# Fitting an antibody to an acidic helical surface of a MazG domain

A surface crowded with carboxylates poses a chemical dilemma. Its charges offer salt bridges, but they are well solvated, and covering them without a suitable partner is costly. The site considered here, on an archaeal MazG nucleotide pyrophosphohydrolase domain protein, mixed glutamates and aspartates with hydrophobic side chains and a few basic ones, all carried on helices.

Target sequence: MELERFQQEMAKRFAEFDRESGPFFLMTVLTAELGELAEAVKNDDPTGVSEELADLIFTAVSIANIYGINLSKALSEKYLDRNIKEISNEWKEPYLGKRAERL

Starting antibody Fv: VH: EVQLVESGGGLVQPGGSLRLSCAASGYRFKKRIMNWVRQAPGKGLEWVGWINAKTGATTYAADFKRRFTFSLDTSKSTAYLQMNSLRAEDTAVYYCAKRMALANYPFNVFDVWGQGTLVTVSS VL: DIQMTQSPSSLSASVGDRVTITCSASQDIYYSLNWYQQKPGKAPKVLIYFADLLESGVPSRFSGSGSGTDFTLTISSLQPEDFATYYCQQSKSRLATFGQGTKVEIK

Computed backbone of the complex, before any changes:
């Protein structure tokens, strides 16, 4: 399922509820999902991690819809339209951060 | 698989009490809301209420608020329905049904049901 | 609170018929309407949620439509195993409310 299509289907189904609830309520939902994800990670629960990641993204998409944000465009502009050579060089250095501490 | 198994039904006299159990398995019980629904013989479905297994919060349909009480034993993944001051019209099959997980949204969609337990209230 | 009214209360149809069941809400529930099937002696089973989303494993001959106050469950080609009672249920409010049910009998 494409992210843009998923976002459109969520807007169709949840737009009235999300608009009536407002962004502050949706932030409380998002925070709760983050806490549940943290618990699943702490307990080494892959099934729980999968469920809570899906819930987290579901709630983030609802927030994006309130603000009229196209997530596919936002992600592409921030992370995919950048110079990959710059990103690649940066990653070589950060991947050795923990090992550099040990050197 | 997700399974819900009700138990504790039986014959009881008017004015009596009975406690039903709903044993859950195959999902994260502490993360979900449990509903109770009943069905009188030959009649439709009637929602009794729900309990949030995470918080213990409850909501009852108005007709049951004073006589029925929900509780939990999370260590056994079990929800309970305590019924008091029973009347003949409480004769029904009692189901537990879990709320479909849609993040923390409060939409009440019942995606898994138990097979039900019969409560008969008669003299 | 939100009242749900189903129509018809019962119907008889032949295998292969197109069957339509309607459900009306006493106030706007947007898309927050679910459909359940109950066979005799069995627990209910969710068929459709949020008006038109088919539950996993439900045959494609079942479809839902509508929004606001008026909703429809359609069985495009009735099969012998579709003999059952069908219930709508609103999920807009904290209080779940079922319609009175529609009994579908196979001729």
């Amino acid at each position: 399922m494409e992210l843009e299509r998923f976002q459109q289907e969520m807007a169709k189904r949840f737009a009235e509820f999300d608009r009536e609830s407002g962004p502050f309520f949706l932030m409380t939902v998002l925070t709760a999902e983050l806490g549940e994800l943290a618990e699943a990670v702490k307990n080494d629960d892959p099934t729980g991690v999968s469920e809570e990641l899906a819930d987290l993204i579901f709630t983030a998409v609802s927030i994006a819809n309130i603000y009229g944000i196209n997530l596919s465009k936002a992600l592409s502009e921030k992370y995919l339209d950048r110079n990959i050579k710059e990103i690649s060089n940066e990653w070589k250095e950060p991947y050795l951060g923990k090992r550099a501490e040990r050197l | 698989e997700v399974q819900l198994v009700e138990s504790g039904g039986g014959l009881v006299q008017p004015g009596g009490s009975l406690r039903l159990s709903c044993a859950a398995s195959g999902y994260r019980f502490k993360k979900r809301i449990m509903n109770w629904v009943r069905q009188a013989p030959g009649k439709g479905l009637e929602w009794v209420g729900w309990i949030n297994a995470k918080t213990g919060a409850t909501t009852y349909a108005a007709d049951f608020k004073r006589r029925f009480t929900f509780s939990l034993d999370t260590s056994k993944s079990t929800a309970y329905l305590q019924m008091n001051s029973l009347r003949a019209e409480d004769t029904a099959v009692y189901y537990c049904a879990k709320r479909m997980a849609l993040a923390n949204y409060p939409f009440n969609v019942f995606d898994v049901w138990g097979q039900g337990t019969l409560v008969t209230v008669s003299s | 609170d939100i009242q749900m009214t189903q129509s018809p209360s019962s119907l008889s149809a032949s295998v292969g018929d197109r069957v339509t069941i309607t459900c009306s809400a006493s106030q706007d529930i947007y898309y927050s309407l679910n459909w359940y099937q109950q066979k005799p002696g069995k627990a209910p089973k969710v068929l459709i949620y949020f008006a038109d989303l088919l539950e996993s494993g439900v045959p494609s001959r079942f479809s839902g439509s509508g929004s606001g106050t008026d909703f429809t469950l359609t069985i495009s080609s009735l099969q012998p195993e579709d003999f059952a009672t069908y219930y709508c249920q609103q999920s807009k409010s904290r209080l779940a409310t079922f319609g009175q049910g529609t009994k579908v009998e196979i001729k």

Every structure and binding outcome described here was predicted by computation, and none was measured. Antibody residues carry the prefix VH or VL and are numbered sequentially along each chain, while unprefixed residues belong to the target. Each mutant was built on, and compared with, the best design so far, called the incumbent.

## VH K54R + VH Y105N

The VH K54R + VH Y105N mutant was predicted to bind about as strongly as the starting design. It kept a positive charge in CDR-H2 and traded an aromatic ring in CDR-H3 for a small amide. Neither antibody could be placed reliably on the target, so the comparison said little about either position. The starting design remained the incumbent.

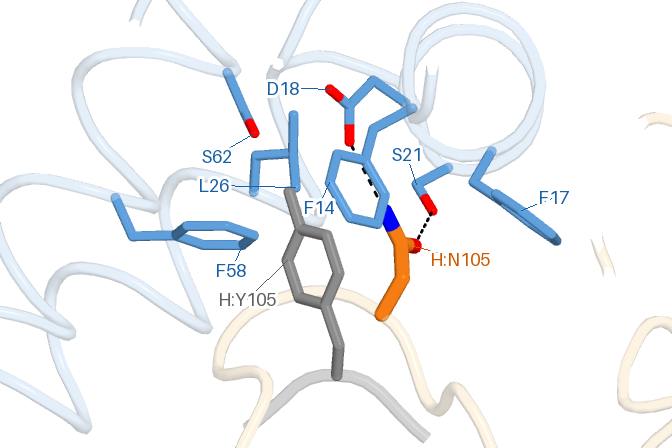
VH Y105N is shown with the old side chain gray, the new one orange, and target residues including F14, F17, D18 and F58 blue. The close-ups each come from a single predicted structure, whose polar contacts are dashed; the discussion ignores those that don't recur across predictions.

## VH T55N + VH L102F

Owing to VH T55N + VH L102F, the modelled complex strengthened greatly, and this mutant became the incumbent. The antibody now adopted a well-defined pose, with VH F102 in CDR-H3 resting against F14 and F58. VH N55 in CDR-H2 made no persistent contact. Aromatic packing was a plausible source of the gain, although the two mutations were not tested apart.

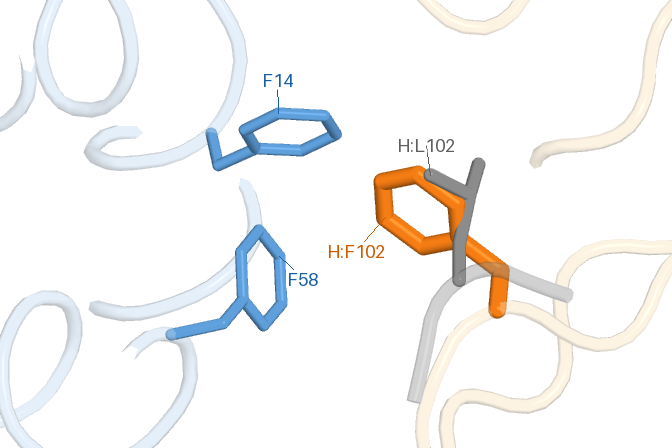
VH L102F is shown with target F14 and F58.

## VH R99D

Here VH R99D raised predicted binding and was carried forward. Neither side chain at this CDR-H3 position steadily touched the target, so the effect was presumably indirect, perhaps through the shape of the loop. VH F102 left F14 and gained V29, and VH A103 withdrew from D55 and F58. In CDR-H1, VH R28 settled against G48 and E52.

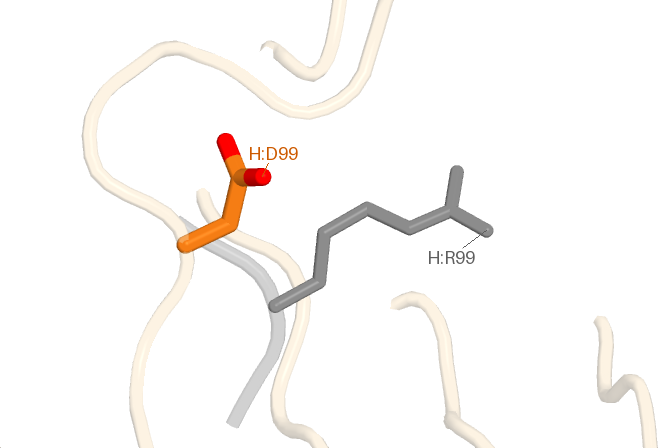
VH R99D is shown with no target residue near enough to draw.

## VL K92R

The VL K92R mutant was computed to bind about as well as the incumbent and was not adopted. Lysine and arginine at this CDR-L3 position both formed a salt bridge with E20, suggesting that either cation served. VL Y30 lost its packing against E20 at no evident net cost.

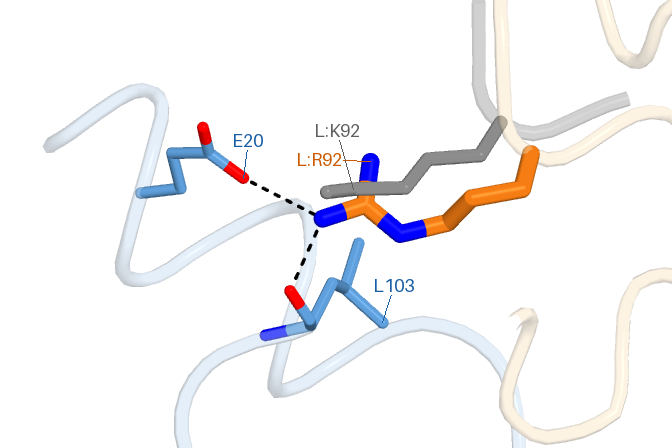
VL K92R is shown with target E20 and L103.

## VH A53S + VH F102L + VH N108P

With VH A53S + VH F102L + VH N108P, the predicted complex weakened sharply. VH F102 had lain against V29, E33, D55 and F58, whereas leucine only grazed F14. VH positions 53 and 108 had no lasting contact before or after.

VH Y105 lost F25, VH F107 lost F58, and VL K92 lost its salt bridge. New contacts, including a bridge from VH R32 to E51, did not compensate. Removal of the ring, a loop constrained by proline, or both could have been responsible.

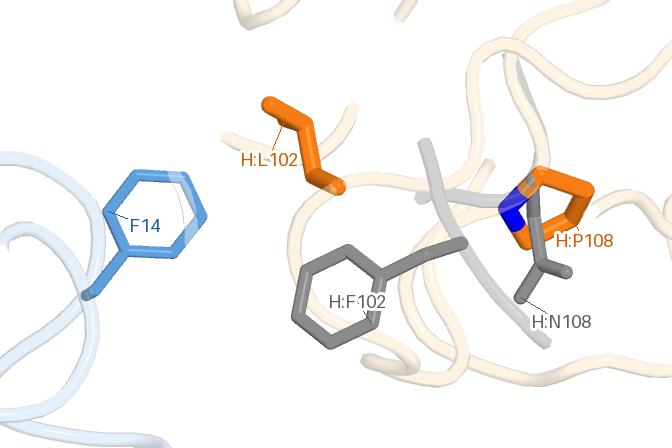
VH F102L + VH N108P is shown with target F14, the old binder laid onto the new pose.

## VH Y105F + VL Y31W + VL K92E

Here VH Y105F + VL Y31W + VL K92E greatly lowered predicted binding, and no reliable pose remained. In the incumbent, VH Y105 touched F14, F17, F25, V29 and F58 and hydrogen-bonded to D18. VL Y31 in CDR-L1 lay along K12 and R13, and VL K92 paired with E20. The mutant thus removed a hydroxyl, enlarged a ring and turned an acid's partner into another acid, and these effects could not be separated.

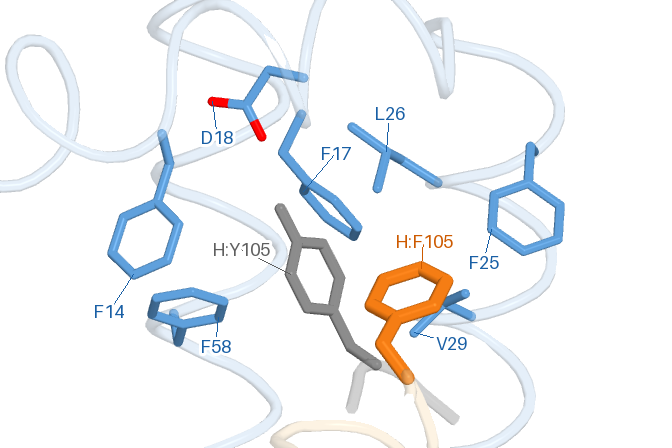
VH Y105F is shown with target residues including F14, F17, D18, F25 and F58.

## VH F102W + VH Y105F

The VH F102W + VH Y105F mutant was predicted to bind far more weakly than the incumbent. Tryptophan lay against the acidic E51 and D55, giving up V29, E33 and F58. VH F105 kept only F17 and F58 and could not hydrogen-bond to D18, while VL Y30 let go of E20. Both positions were still aromatic, so aromatic character alone appeared insufficient.

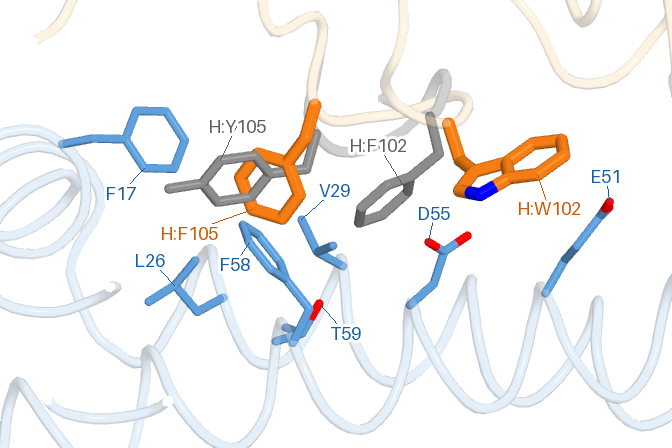
VH F102W + VH Y105F is shown with target residues including F17, E51, D55 and F58.

## VH R28T + VH F102Y + VL Y30G

Owing to VH R28T + VH F102Y + VL Y30G, the modelled complex weakened severely, and its pose became uncertain. Threonine removed the charge with which VH R28 had bridged to E51 and E52. Glycine removed the side chain with which VL Y30 had touched E16 and hydrogen-bonded to E20. Tyrosine added a hydroxyl to the closely surrounded ring of VH F102. Any of the three could have contributed.

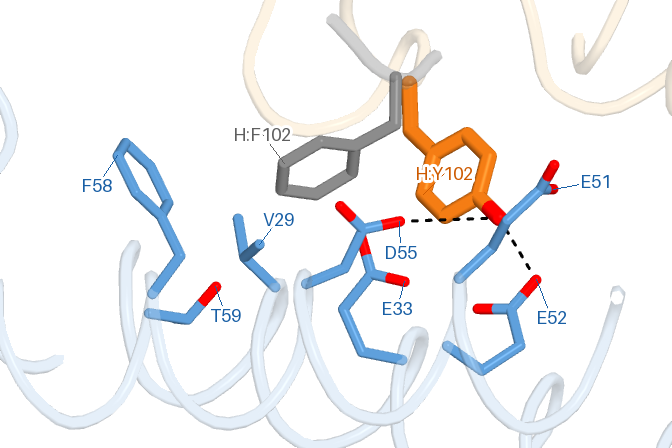
VH F102Y is shown with target residues including V29, E33, D55 and F58.

## VH Y105F

Here VH Y105F alone lowered predicted binding. The hydrogen bond to D18 disappeared, and the ring lost F14, F25 and V29 while retaining F17 and F58. Salt bridges from CDR-H1 rearranged, and VL Y30 lost its hydrogen bond to E20. Because only a hydroxyl had been removed, a reasonable inference was that its bond to D18 held the ring in position among the hydrophobic residues.

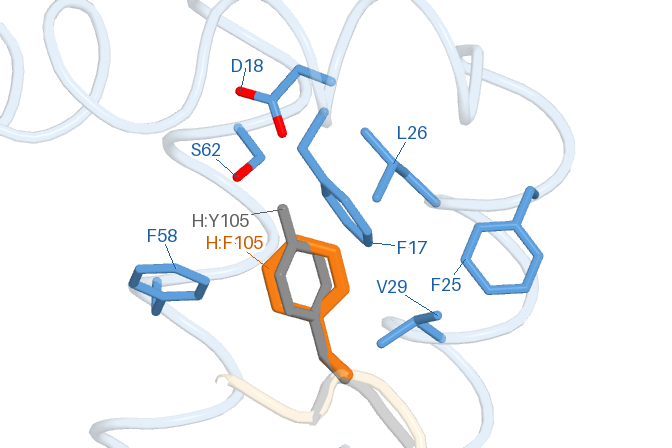
VH Y105F is shown with target residues including F17, D18, F25, V29 and F58.

## VH K30R + VH A101G + VL E55Q

The VH K30R + VH A101G + VL E55Q mutant was predicted to bind more strongly than the incumbent and replaced it. VH K30 in CDR-H1 had lacked a steady partner, but arginine formed salt bridges with E36 and E39. VH K31 exchanged E39 for E52, VL F50 gained a backbone hydrogen bond to R13, and VL Y30 lost its packing against E20.

VH position 101 and VL position 55 made no lasting contact in either form. They might still have helped by altering loop flexibility or removing negative charge, so the gain could not be assigned to arginine alone.

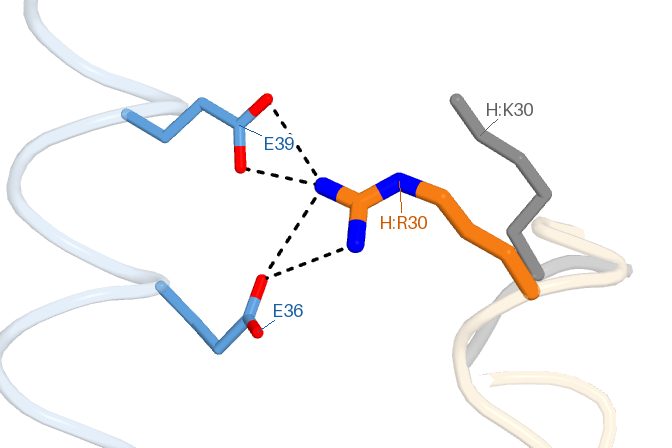
VH K30R is shown with target E36 and E39.

## VH F102N + VL Y31W

With VH F102N + VL Y31W, the computed complex weakened. Asparagine hydrogen-bonded to E33 and touched D55 but gave up V29 and F58. VL W31 kept K12 and lost R13, and the backbone bond from VL F50 to R13 also disappeared. The new polar contacts, including one from VH N104 to E36, apparently did not repay these losses.

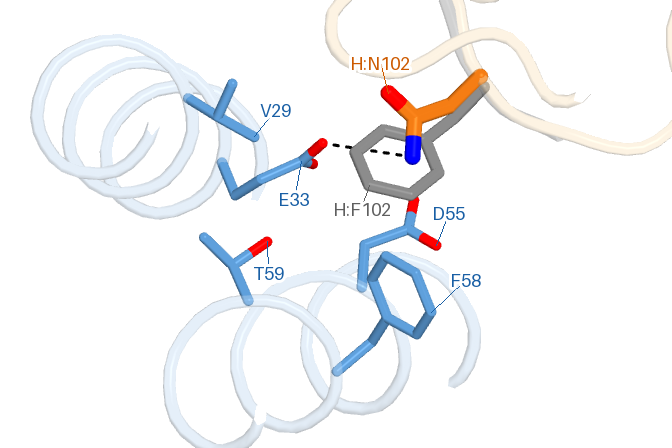
VH F102N is shown with target V29, E33, D55, F58 and T59.

## VH F102Y

Here VH F102Y on its own lowered predicted binding. Tyrosine preserved the packing against V29, E33, D55 and F58 and added a hydrogen bond to T59, so the contacts did not explain the result. Possibly, stripping water from the hydroxyl cost more than its new bond returned.

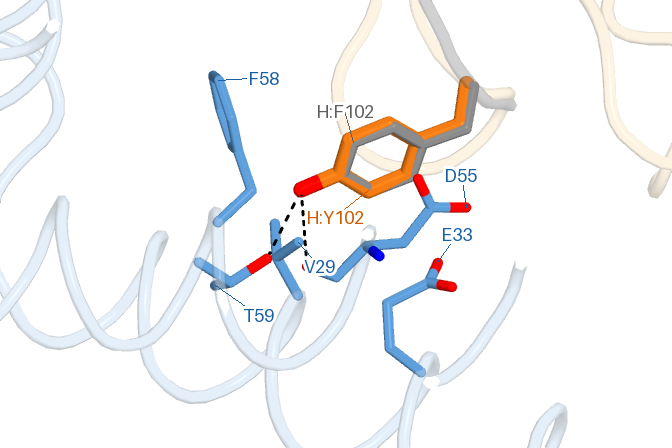
VH F102Y is shown with target V29, E33, D55, F58 and T59.

## VH F102L + VH N104P

The VH F102L + VH N104P mutant was expected to bind much more weakly than the incumbent. Leucine reached E33 and D55 but neither V29 nor F58. Proline touched V29 but forfeited the hydrogen bond from VH N104 to E33, and VH Y105 gained L26. As before, leucine arrived together with a proline in CDR-H3, so lost packing could not be distinguished from a changed backbone.

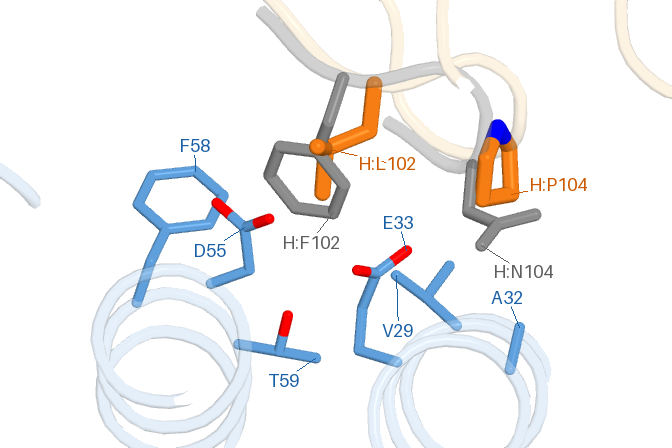
VH F102L + VH N104P is shown with target residues including V29, E33, D55 and F58.

## VH R30T + VL F50L

With VH R30T + VL F50L, the modelled complex stayed about as strong as before, and the incumbent was retained. Leucine in CDR-L2 reproduced the phenylalanine's packing against R13 and F14, along with its backbone hydrogen bond. Threonine lost the bridges to E36 and E39, while VH R28 gained packing against E51. Those bridges therefore seemed dispensable, unless the other changes masked their loss.

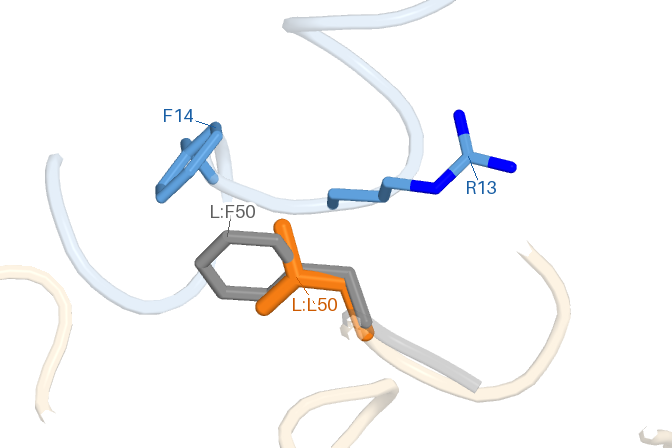
VL F50L is shown with target R13 and F14.

## VH R28N + VL F50D

Here VH R28N + VL F50D steeply lowered predicted binding, and the pose shifted. Asparagine lost the salt bridges to E51 and E52. Aspartate formed a salt bridge with R13 but gave up F14 and the backbone hydrogen bond. Elsewhere, VH R30 lost E39 and VL Y31 lost R13. The new ion pair apparently could not offset the disruption, though which mutation cost more remained unresolved.

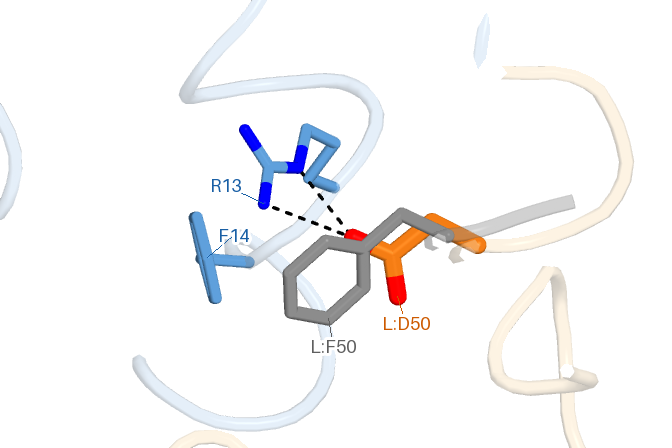
VL F50D is shown with target R13 and F14.

## The resulting design and the demands of the site

The best design carried VH K30R + VH T55N + VH R99D + VH A101G + VH L102F + VL E55Q. It was predicted to bind far better than the starting antibody, through a confidently modelled interface.

Final sequence: VH: EVQLVESGGGLVQPGGSLRLSCAASGYRFRKRIMNWVRQAPGKGLEWVGWINAKNGATTYAADFKRRFTFSLDTSKSTAYLQMNSLRAEDTAVYYCAKDMGFANYPFNVFDVWGQGTLVTVSS VL: DIQMTQSPSSLSASVGDRVTITCSASQDIYYSLNWYQQKPGKAPKVLIYFADLLQSGVPSRFSGSGSGTDFTLTISSLQPEDFATYYCQQSKSRLATFGQGTKVEIK

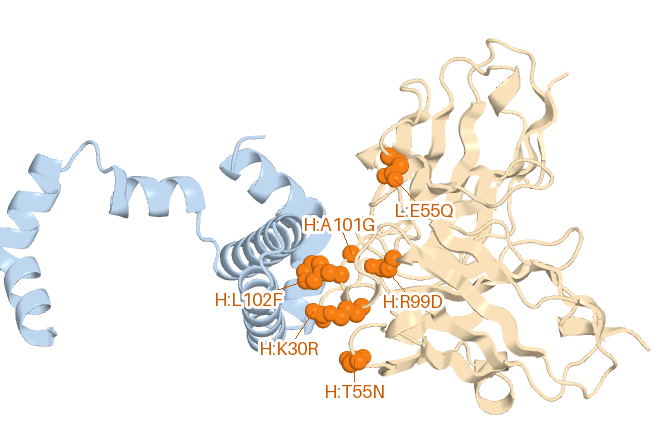
The whole final complex is shown with the target pale blue, the binder pale orange and the side chains that differ from the start as orange spheres.

The predictions favored an aromatic core in CDR-H3. Its best-supported members were phenylalanine at VH 102, against V29, E33, D55 and F58, and tyrosine at VH 105, lying among the target's phenylalanines and bonded to D18. VH F107 added packing against F14 and F58, and VH N104 hydrogen-bonded to E33.

Around this core, the favored design matched charges. VH R28, VH R30, VH K31 and VH K54 met the acidic group of E36, E39, E51 and E52, although VH R30 appeared replaceable. Either lysine or arginine at VL 92 paired with E20, and VL D52 paired with K12 and R13. VL Y30 and VL Y31 covered the same stretch of target, and VL 50 accepted a hydrophobic phenylalanine or leucine. Away from direct contact, aspartate was preferred to arginine at VH 99.

The predictions disfavored adding a hydroxyl at VH 102 or removing one at VH 105. With less certainty, because the mutations came in combinations, they also argued against leucine, asparagine or tryptophan at VH 102, new prolines in CDR-H3, loss of VH R28 or the CDR-L1 tyrosines, and acids at VL 50 or VL 92.